Tuning a nanobody against a DUF4919 domain-containing protein

The starting design was a 121-residue nanobody that sat against a DUF4919 domain-containing protein from Parabacteroides, using all three CDR loops and part of its framework.

Target sequence: MARILTGVILFFITNTFTAFAQNEFMQIDYAEMERFVKDERIEYDLLLTRFEQGDPTLSKEEVAQIYYGFPFTNEYNSFALYMNIDKAYSKNDFATALPLIKQELKKNPLSLSLLIKAMTCSIALKDPDLQSYLENTSLRYQQIIQAILATGNGASTETAYKVICVSDEYEIIFKPLQAKSIQQQAILENKYDVFNVKLPTGKTKIFFDISISFRHLQQLQ

Starting nanobody: QVQLVESGGGLVQAGGSLRLSCAASGYTLLIHVMGWFRQAPGKEREGVAAMPVRYGIPLYADSVKGRFTISRDKGKNTVYLQMDSLKPEDTATYYCAAVGYPSDGDRVVHWGQGTQVTVSS

A model of the two together, with the target as the first chain:
Amino acid sequence: MARILTGVILFFITNTFTAFAQNEFMQIDYAEMERFVKDERIEYDLLLTRFEQGDPTLSKEEVAQIYYGFPFTNEYNSFALYMNIDKAYSKNDFATALPLIKQELKKNPLSLSLLIKAMTCSIALKDPDLQSYLENTSLRYQQIIQAILATGNGASTETAYKVICVSDEYEIIFKPLQAKSIQQQAILENKYDVFNVKLPTGKTKIFFDISISFRHLQQLQ
Amino acid sequence: QVQLVESGGGLVQAGGSLRLSCAASGYTLLIHVMGWFRQAPGKEREGVAAMPVRYGIPLYADSVKGRFTISRDKGKNTVYLQMDSLKPEDTATYYCAAVGYPSDGDRVVHWGQGTQVTVSS
Repeated sequence: MARILTGVILFFITNTFTAFAQNEFMQIDYAEMERFVKDERIEYDLLLTRFEQGDPTLSKEEVAQIYYGFPFTNEYNSFALYMNIDKAYSKNDFATALPLIKQELKKNPLSLSLLIKAMTCSIALKDPDLQSYLENTSLRYQQIIQAILATGNGASTETAYKVICVSDEYEIIFKPLQAKSIQQQAILENKYDVFNVKLPTGKTKIFFDISISFRHLQQLQ
Repeated sequence: QVQLVESGGGLVQAGGSLRLSCAASGYTLLIHVMGWFRQAPGKEREGVAAMPVRYGIPLYADSVKGRFTISRDKGKNTVYLQMDSLKPEDTATYYCAAVGYPSDGDRVVHWGQGTQVTVSS
């Protein structure tokens, strides 16, 4: 039964559309995202509410507004640590972990790491009352994955995947890209995180644009 | 397997200084952050300072800003906590923590054993 979790997660991930044609990548304008969140906060909050409710009718552009707009909210923390969640989760104490994850998802609703952990706990607990929650968190996880994958192919700085926190990089690398291992990692130009990885298709570099989380940390000084 | 070793704790008078160090050793871990936490008797463990390794931009709890400085040894998995202008309320066990990613796995958290800091009036 615990292995059903892996199968369900892999099924969602392997059925995702993982790449766009090079000339059709979704462009992210953080200045425009900032204006949207600050000048039209009610509209942003309505989008975020739809996302949290598991609305399958959100377009990838609407999901991108939610995800890439989030850094301009007071709730954003590019470097959140979930120490009590990680403690319970590492011991497979999912009954303790899930309530903590739910509480943290109210503060950080766009964390891929928290969403995948919520799915894992929901499957492992085998509680029929969690089925709706599992479906909700699975949809939200997939929606964010698809928005990030729409921003690039990861092959260069010009086509880098754009993420709002570095923990989301590992979700992209290991889930949709199905990397076997990370060989090396480096920061380039103080805004790109570059991974040498071993994919099923061979060794390659994957580029992430982390400039917004870098900007956020600089602003906290 | 990753090991975190703290040192530098001790007894100091109010207004004094201490420097803690934490060295990470063991197999490959892509360190995401190294930081310091503290726990006073009867209280929850709280974050004190963090060094997000990729950015090199330190973060501090409000209660220690301007008094404590976290720094990192370049190219090493070692962090330091310089604690100046110590107060009795800084008395606690100080723990080093590292959050990282194994080359083939999910996020992990490692804790050190803790080092006692006692600030007397």

Residues are numbered sequentially along each chain, not by an antibody scheme. CDR2 lay against the target helix bearing F214 and L217, CDR1 touched target F79, V166 and I182, and CDR3 reached target M83, D86, Y170 and I182. Every structure and outcome here was predicted by computation, and none was tested experimentally.

Design 1 made the edit V109I in CDR3, where valine touched target M83 and D86. Following the edit, predicted binding was essentially unaltered. Isoleucine kept both partners, so its extra carbon apparently added little. The starting design remained the running best.

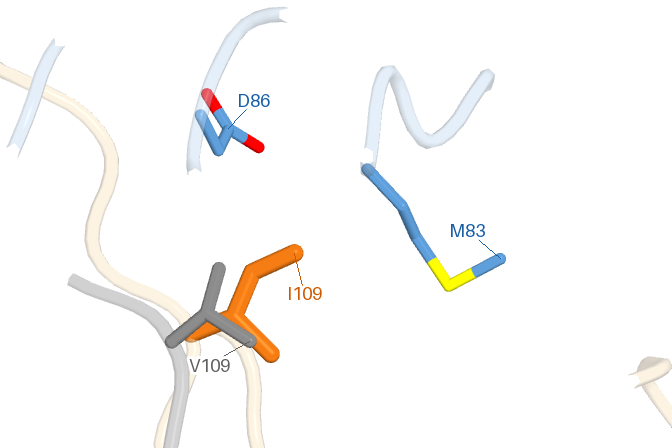
V109I beside target M83 and D86, with the old side chain gray, the new one orange and target residues blue. These views use one predicted model apiece and draw its polar contacts as dashes; the description keeps to bonds found in a majority of the models.

Design 2 combined L29N, P52F and R107M, one edit per loop. L29 had no steady partner, P52 touched target F79 and L217, and R107 formed a salt bridge with target D86. Computed binding came out stronger, making this the running best. N29 hydrogen-bonded to target Q183 and Q185, F52 offered proline's partners a larger surface, and M107 lost the salt bridge. This design alone could not apportion the credit.

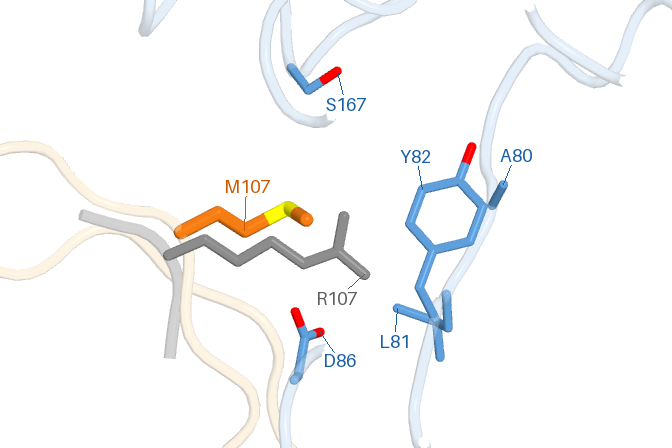
R107M near target L81, Y82 and D86.

Design 3 introduced R54Y in CDR2. Arginine had hydrogen-bonded to target Y170 and Q185 and paired with target D193. The variant was predicted to outperform the running best and replaced it. Y54 rested on target Q185, while binder H32 and Y55 gained hydrogen bonds to target Y170 and E169, respectively, so the benefit may have been indirect.

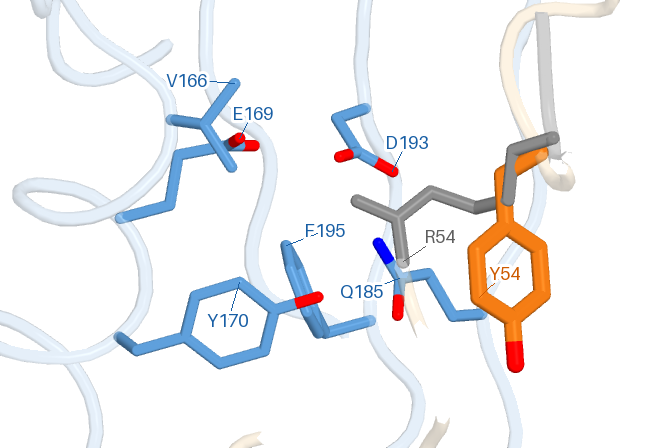
R54Y among target E169, Y170, Q185 and D193.

Design 4 combined Y54F, Y55E, I57L and V99K. Y54 had touched target Q185, Y55 and I57 shared target F214 and L217, and V99 in CDR3 met target F79 and L81. The changes hurt predicted binding severely, and no reliable placement emerged. Two new charges against nonpolar surfaces were a plausible cause.

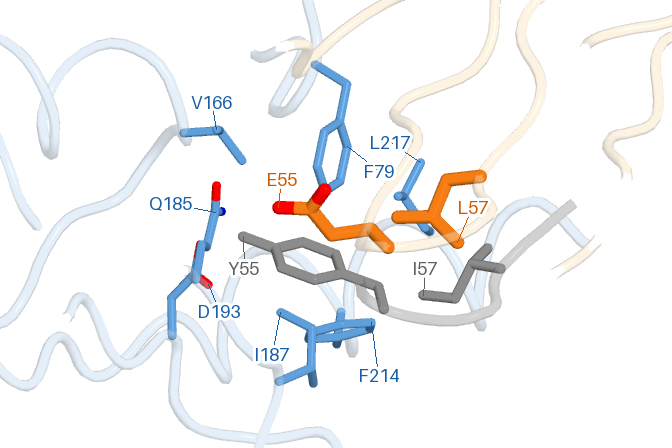
Y55E and I57L with target I187, D193, F214 and L217.

Design 5 made Y55H alone. The tyrosine had nestled among target I187, I210, F214 and L217 and hydrogen-bonded to target E169. Following the edit, modelled binding was greatly reduced, and the nanobody's position became uncertain. The smaller, more polar histidine probably filled this hydrophobic pocket poorly.

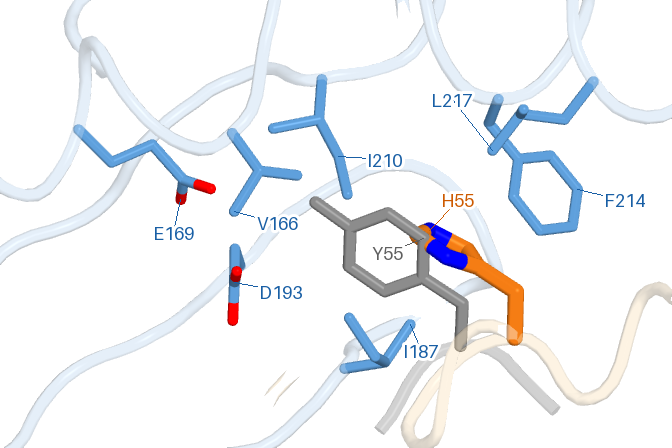
Y55H among target E169, I187, I210, F214 and L217.

Design 6 joined Y55M, in that pocket, to Y101F and D104T in CDR3. Y101 had touched target V166, S167 and Y170, and the D104 backbone hydrogen-bonded to target K175. Predicted binding came out far weaker than for the running best, with no dependable structure. Losing the ring at 55 was a likely contributor, although it was not isolated.

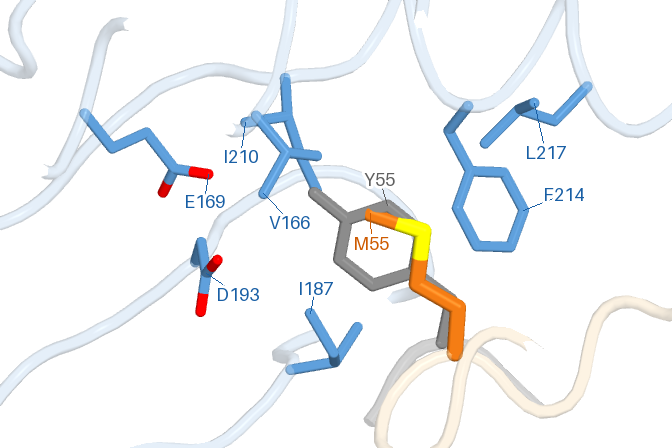
Y55M among target I187, I210, F214 and L217.

Design 7 carried L59D in CDR2, where leucine lay against target L217, L220 and Q221. Its computed binding paralleled the running best, which stayed in place. The nanobody shifted, bringing D59 to target L81 and framework F37 and R45 to target K87, perhaps offsetting the lost packing.

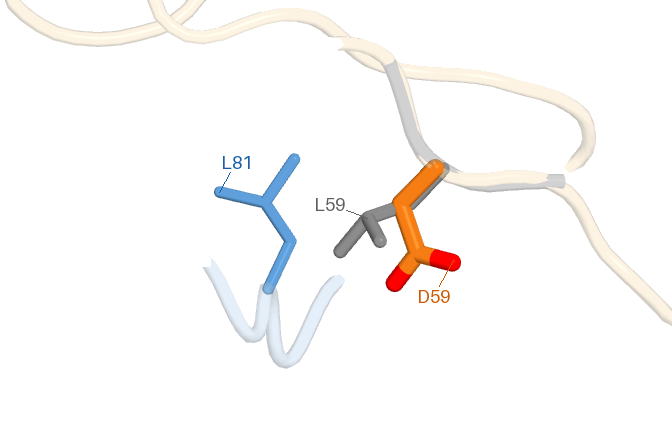
L59D beside target L81, with the old binder laid onto the new pose.

Design 8 made P58A at a CDR2 proline resting on target Q221. The change helped predicted binding and was carried forward. Alanine only grazed that glutamine, while binder Y55 lost its bond to target E169 and settled against target D193. Removing proline's rigidity may have let the loop seat better.

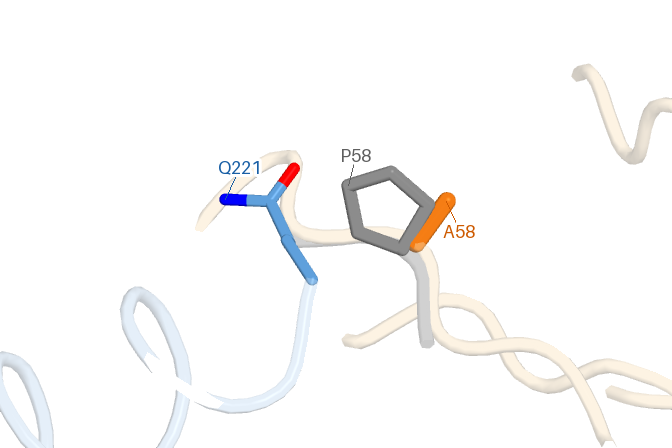
P58A beside target Q221.

Design 9 combined H32V in CDR1 with P102D, S103N and D104S in CDR3. H32 had contacted target V166 and Y170, P102 and S103 brushed target F174, and D104 bonded through its backbone to target K175. Following these edits, predicted binding was enhanced, giving a new running best. V32 lay against target Y170, D102 remained peripheral, and S104 kept the backbone bond. N103 met target F174 and S181 and hydrogen-bonded to the target K180 backbone. That closer fit may have helped, though no edit was tested alone.

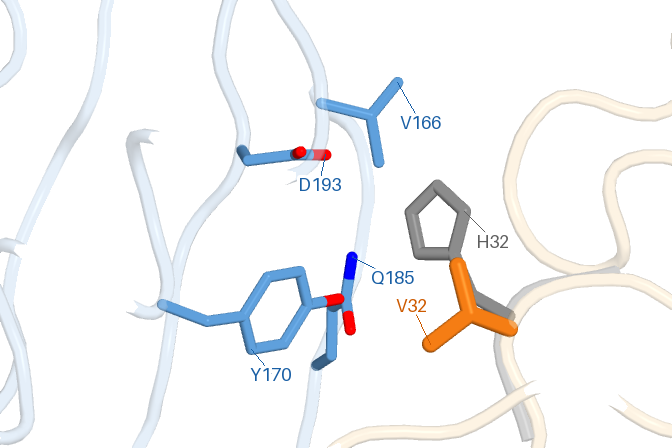
H32V near target V166 and Y170.

Design 10 made Y54R, D102P, N103F and S104D, at residues touching target Q185, F174, K180 and K175, respectively. Computed binding came out about equal to the running best, and the edits were not kept. R54 formed salt bridges with target E169 and D193, whereas F103 lacked asparagine's hydrogen bond. Gains and losses may have cancelled.

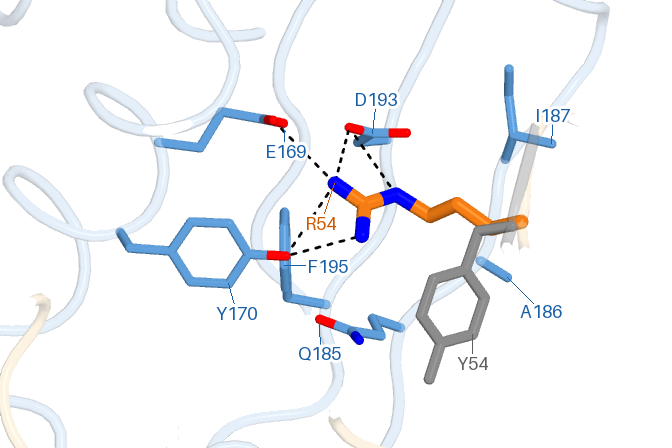
Y54R among target E169, Y170, A186 and D193.

Design 11 introduced Y54S, removing the ring that lay on target Q185. The variant's predicted binding matched the running best without displacing it. Serine hydrogen-bonded to the same glutamine, suggesting that a small polar group could stand in for ring packing here.

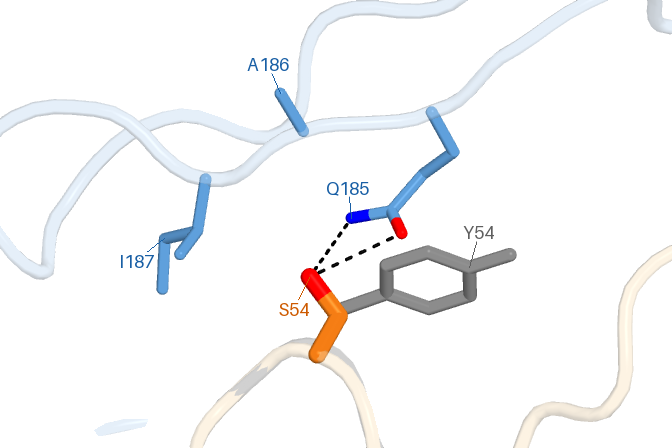
Y54S beside target Q185, A186 and I187.

Design 12 made Y55A at the tyrosine that filled the pocket and now hydrogen-bonded to target D193. The change hurt modelled binding. Alanine reached only target F214, and binder N103 lost its bond to target K180. A methyl group was presumably too small for the space.

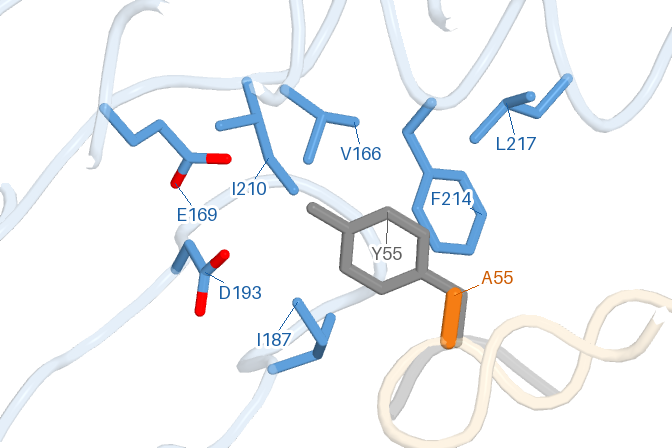
Y55A among target I187, D193, I210, F214 and L217.

Design 13 combined Y55N, L59Y and V99F. Y55 had occupied the pocket, L59 touched target L220 and Q221, and V99 skimmed target F79. Following the edits, predicted binding was sharply reduced, and the complex could not be modelled confidently. A short polar amide probably suited the pocket badly, though the two added rings might also have interfered.

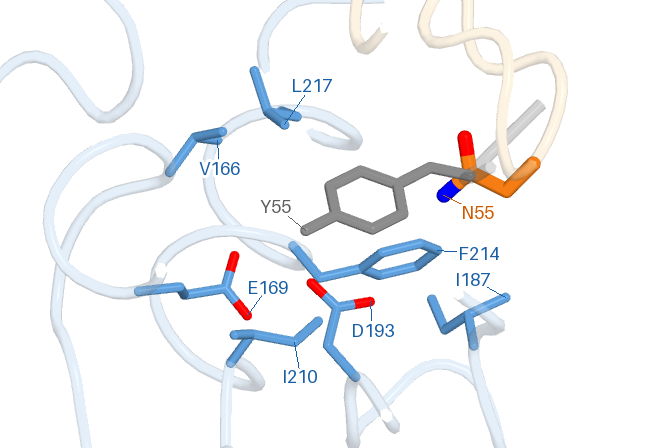
Y55N near target I187, D193 and F214, with the variant laid onto the earlier design's pose.

Design 14 made F52P, restoring proline where phenylalanine touched target F79 and L217. Computed binding came out much weaker than for the running best. Proline held no lasting contact, and binder N103 lost its hold on target F174 and K180. This single reversal suggested that the phenyl ring helped anchor the wider interface.

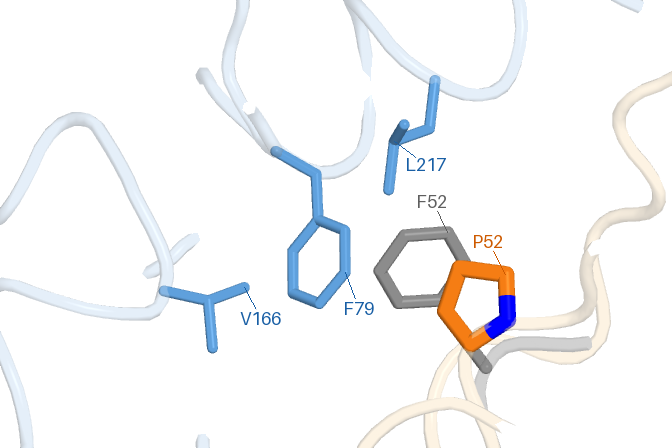
F52P near target F79, V166 and L217.

Design 15 combined Y54M, Y55A, L59Y and V109I. The old residues had met target Q185, the pocket, target L220 and Q221, and, faintly, target L81. The variant was predicted to underperform the running best by a wide margin. The nanobody shifted, A55 retained only target F214, and framework F37 left target L81 and M83. Since Y55A alone had cost less, the other edits probably compounded its effect.

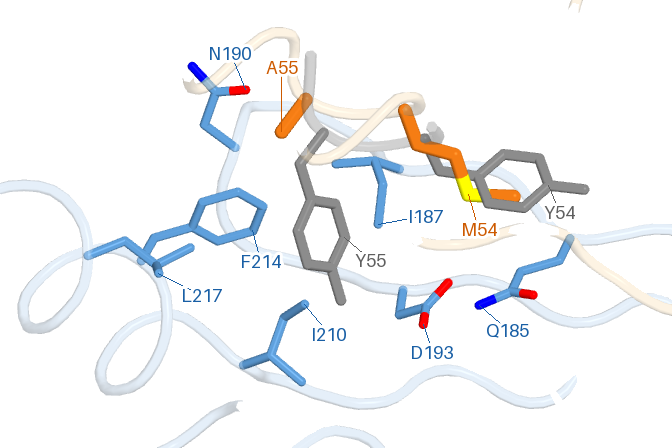
Y55A and Y54M with target Q185, I187 and F214.

Design 16 made D106N in CDR3, where aspartate lightly touched target K175. The change was neutral for predicted binding and was not adopted. Asparagine found no steady partner, suggesting that this peripheral charge mattered little.

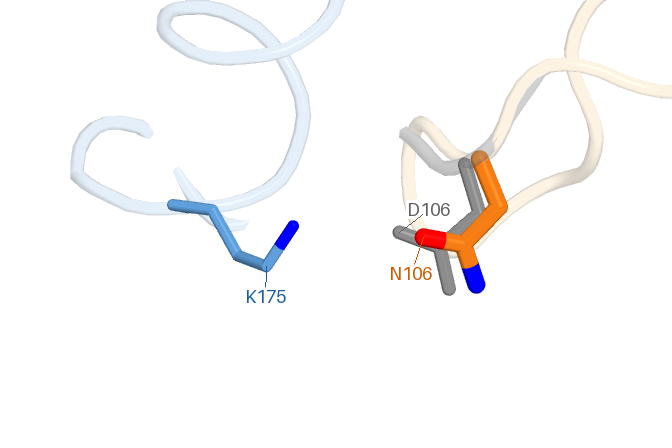
D106N near target K175.

Design 17 combined Y54S, Y55S and S104E, at residues contacting target Q185, the pocket and target K175. Following the edits, computed binding was greatly reduced. S54 hydrogen-bonded to target Q185 and E104 kept the backbone bond, but S55 touched only target F214. Because Y54S alone had been neutral, the emptied pocket was the likeliest cause.

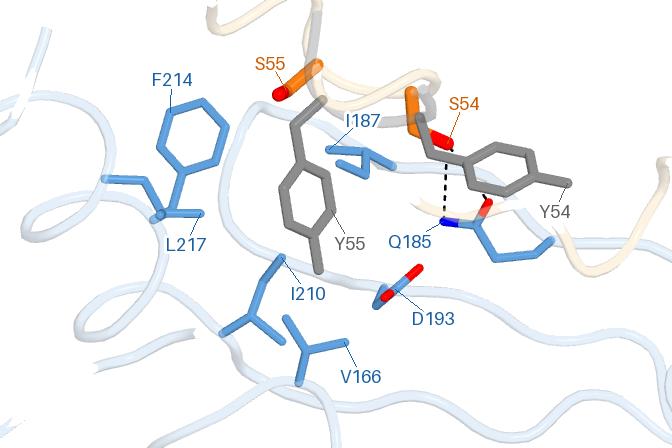
Y55S and Y54S with target Q185, I187, D193 and F214.

The overall best was design 9, predicted to bind far better than the start, with a confidently modelled interface. It carried L29N, H32V, P52F, R54Y, P58A, P102D, S103N, D104S and R107M.

Final nanobody: QVQLVESGGGLVQAGGSLRLSCAASGYTNLIVVMGWFRQAPGKEREGVAAMFVYYGIALYADSVKGRFTISRDKGKNTVYLQMDSLKPEDTATYYCAAVGYDNSGDMVVHWGQGTQVTVSS

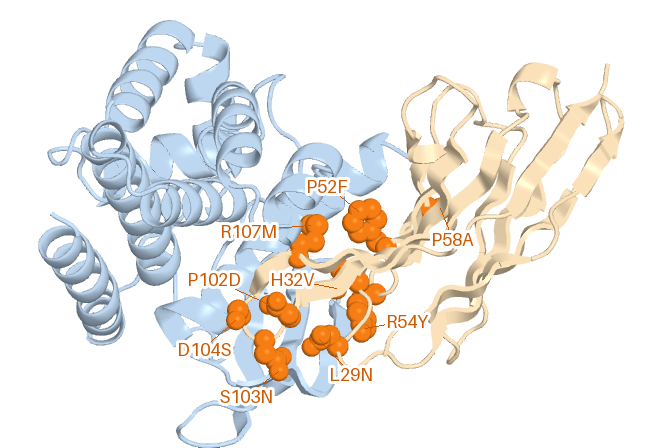
The final complex, with the target pale blue, the binder pale orange and side chains that differ from the start as orange spheres.

The predictions favored two aromatic anchors in the binder's CDR2: phenylalanine at 52 against target F79 and L217, and tyrosine at 55, its ring among target I187, I210, F214 and L217, with a hydrogen bond to target D193. Nearby they preferred alanine to proline at binder position 58 and accepted tyrosine or serine at 54. Binder V32 and N103 belonged to a favorable group of edits, while binder I57, Y101, F37 and W111 supplied further nonpolar packing. Conservative edits at binder positions 106 and 109 offered little, and the starting salt bridges appeared dispensable. Above all, the predictions argued against returning position 52 to proline or putting smaller, more polar or charged residues at 55.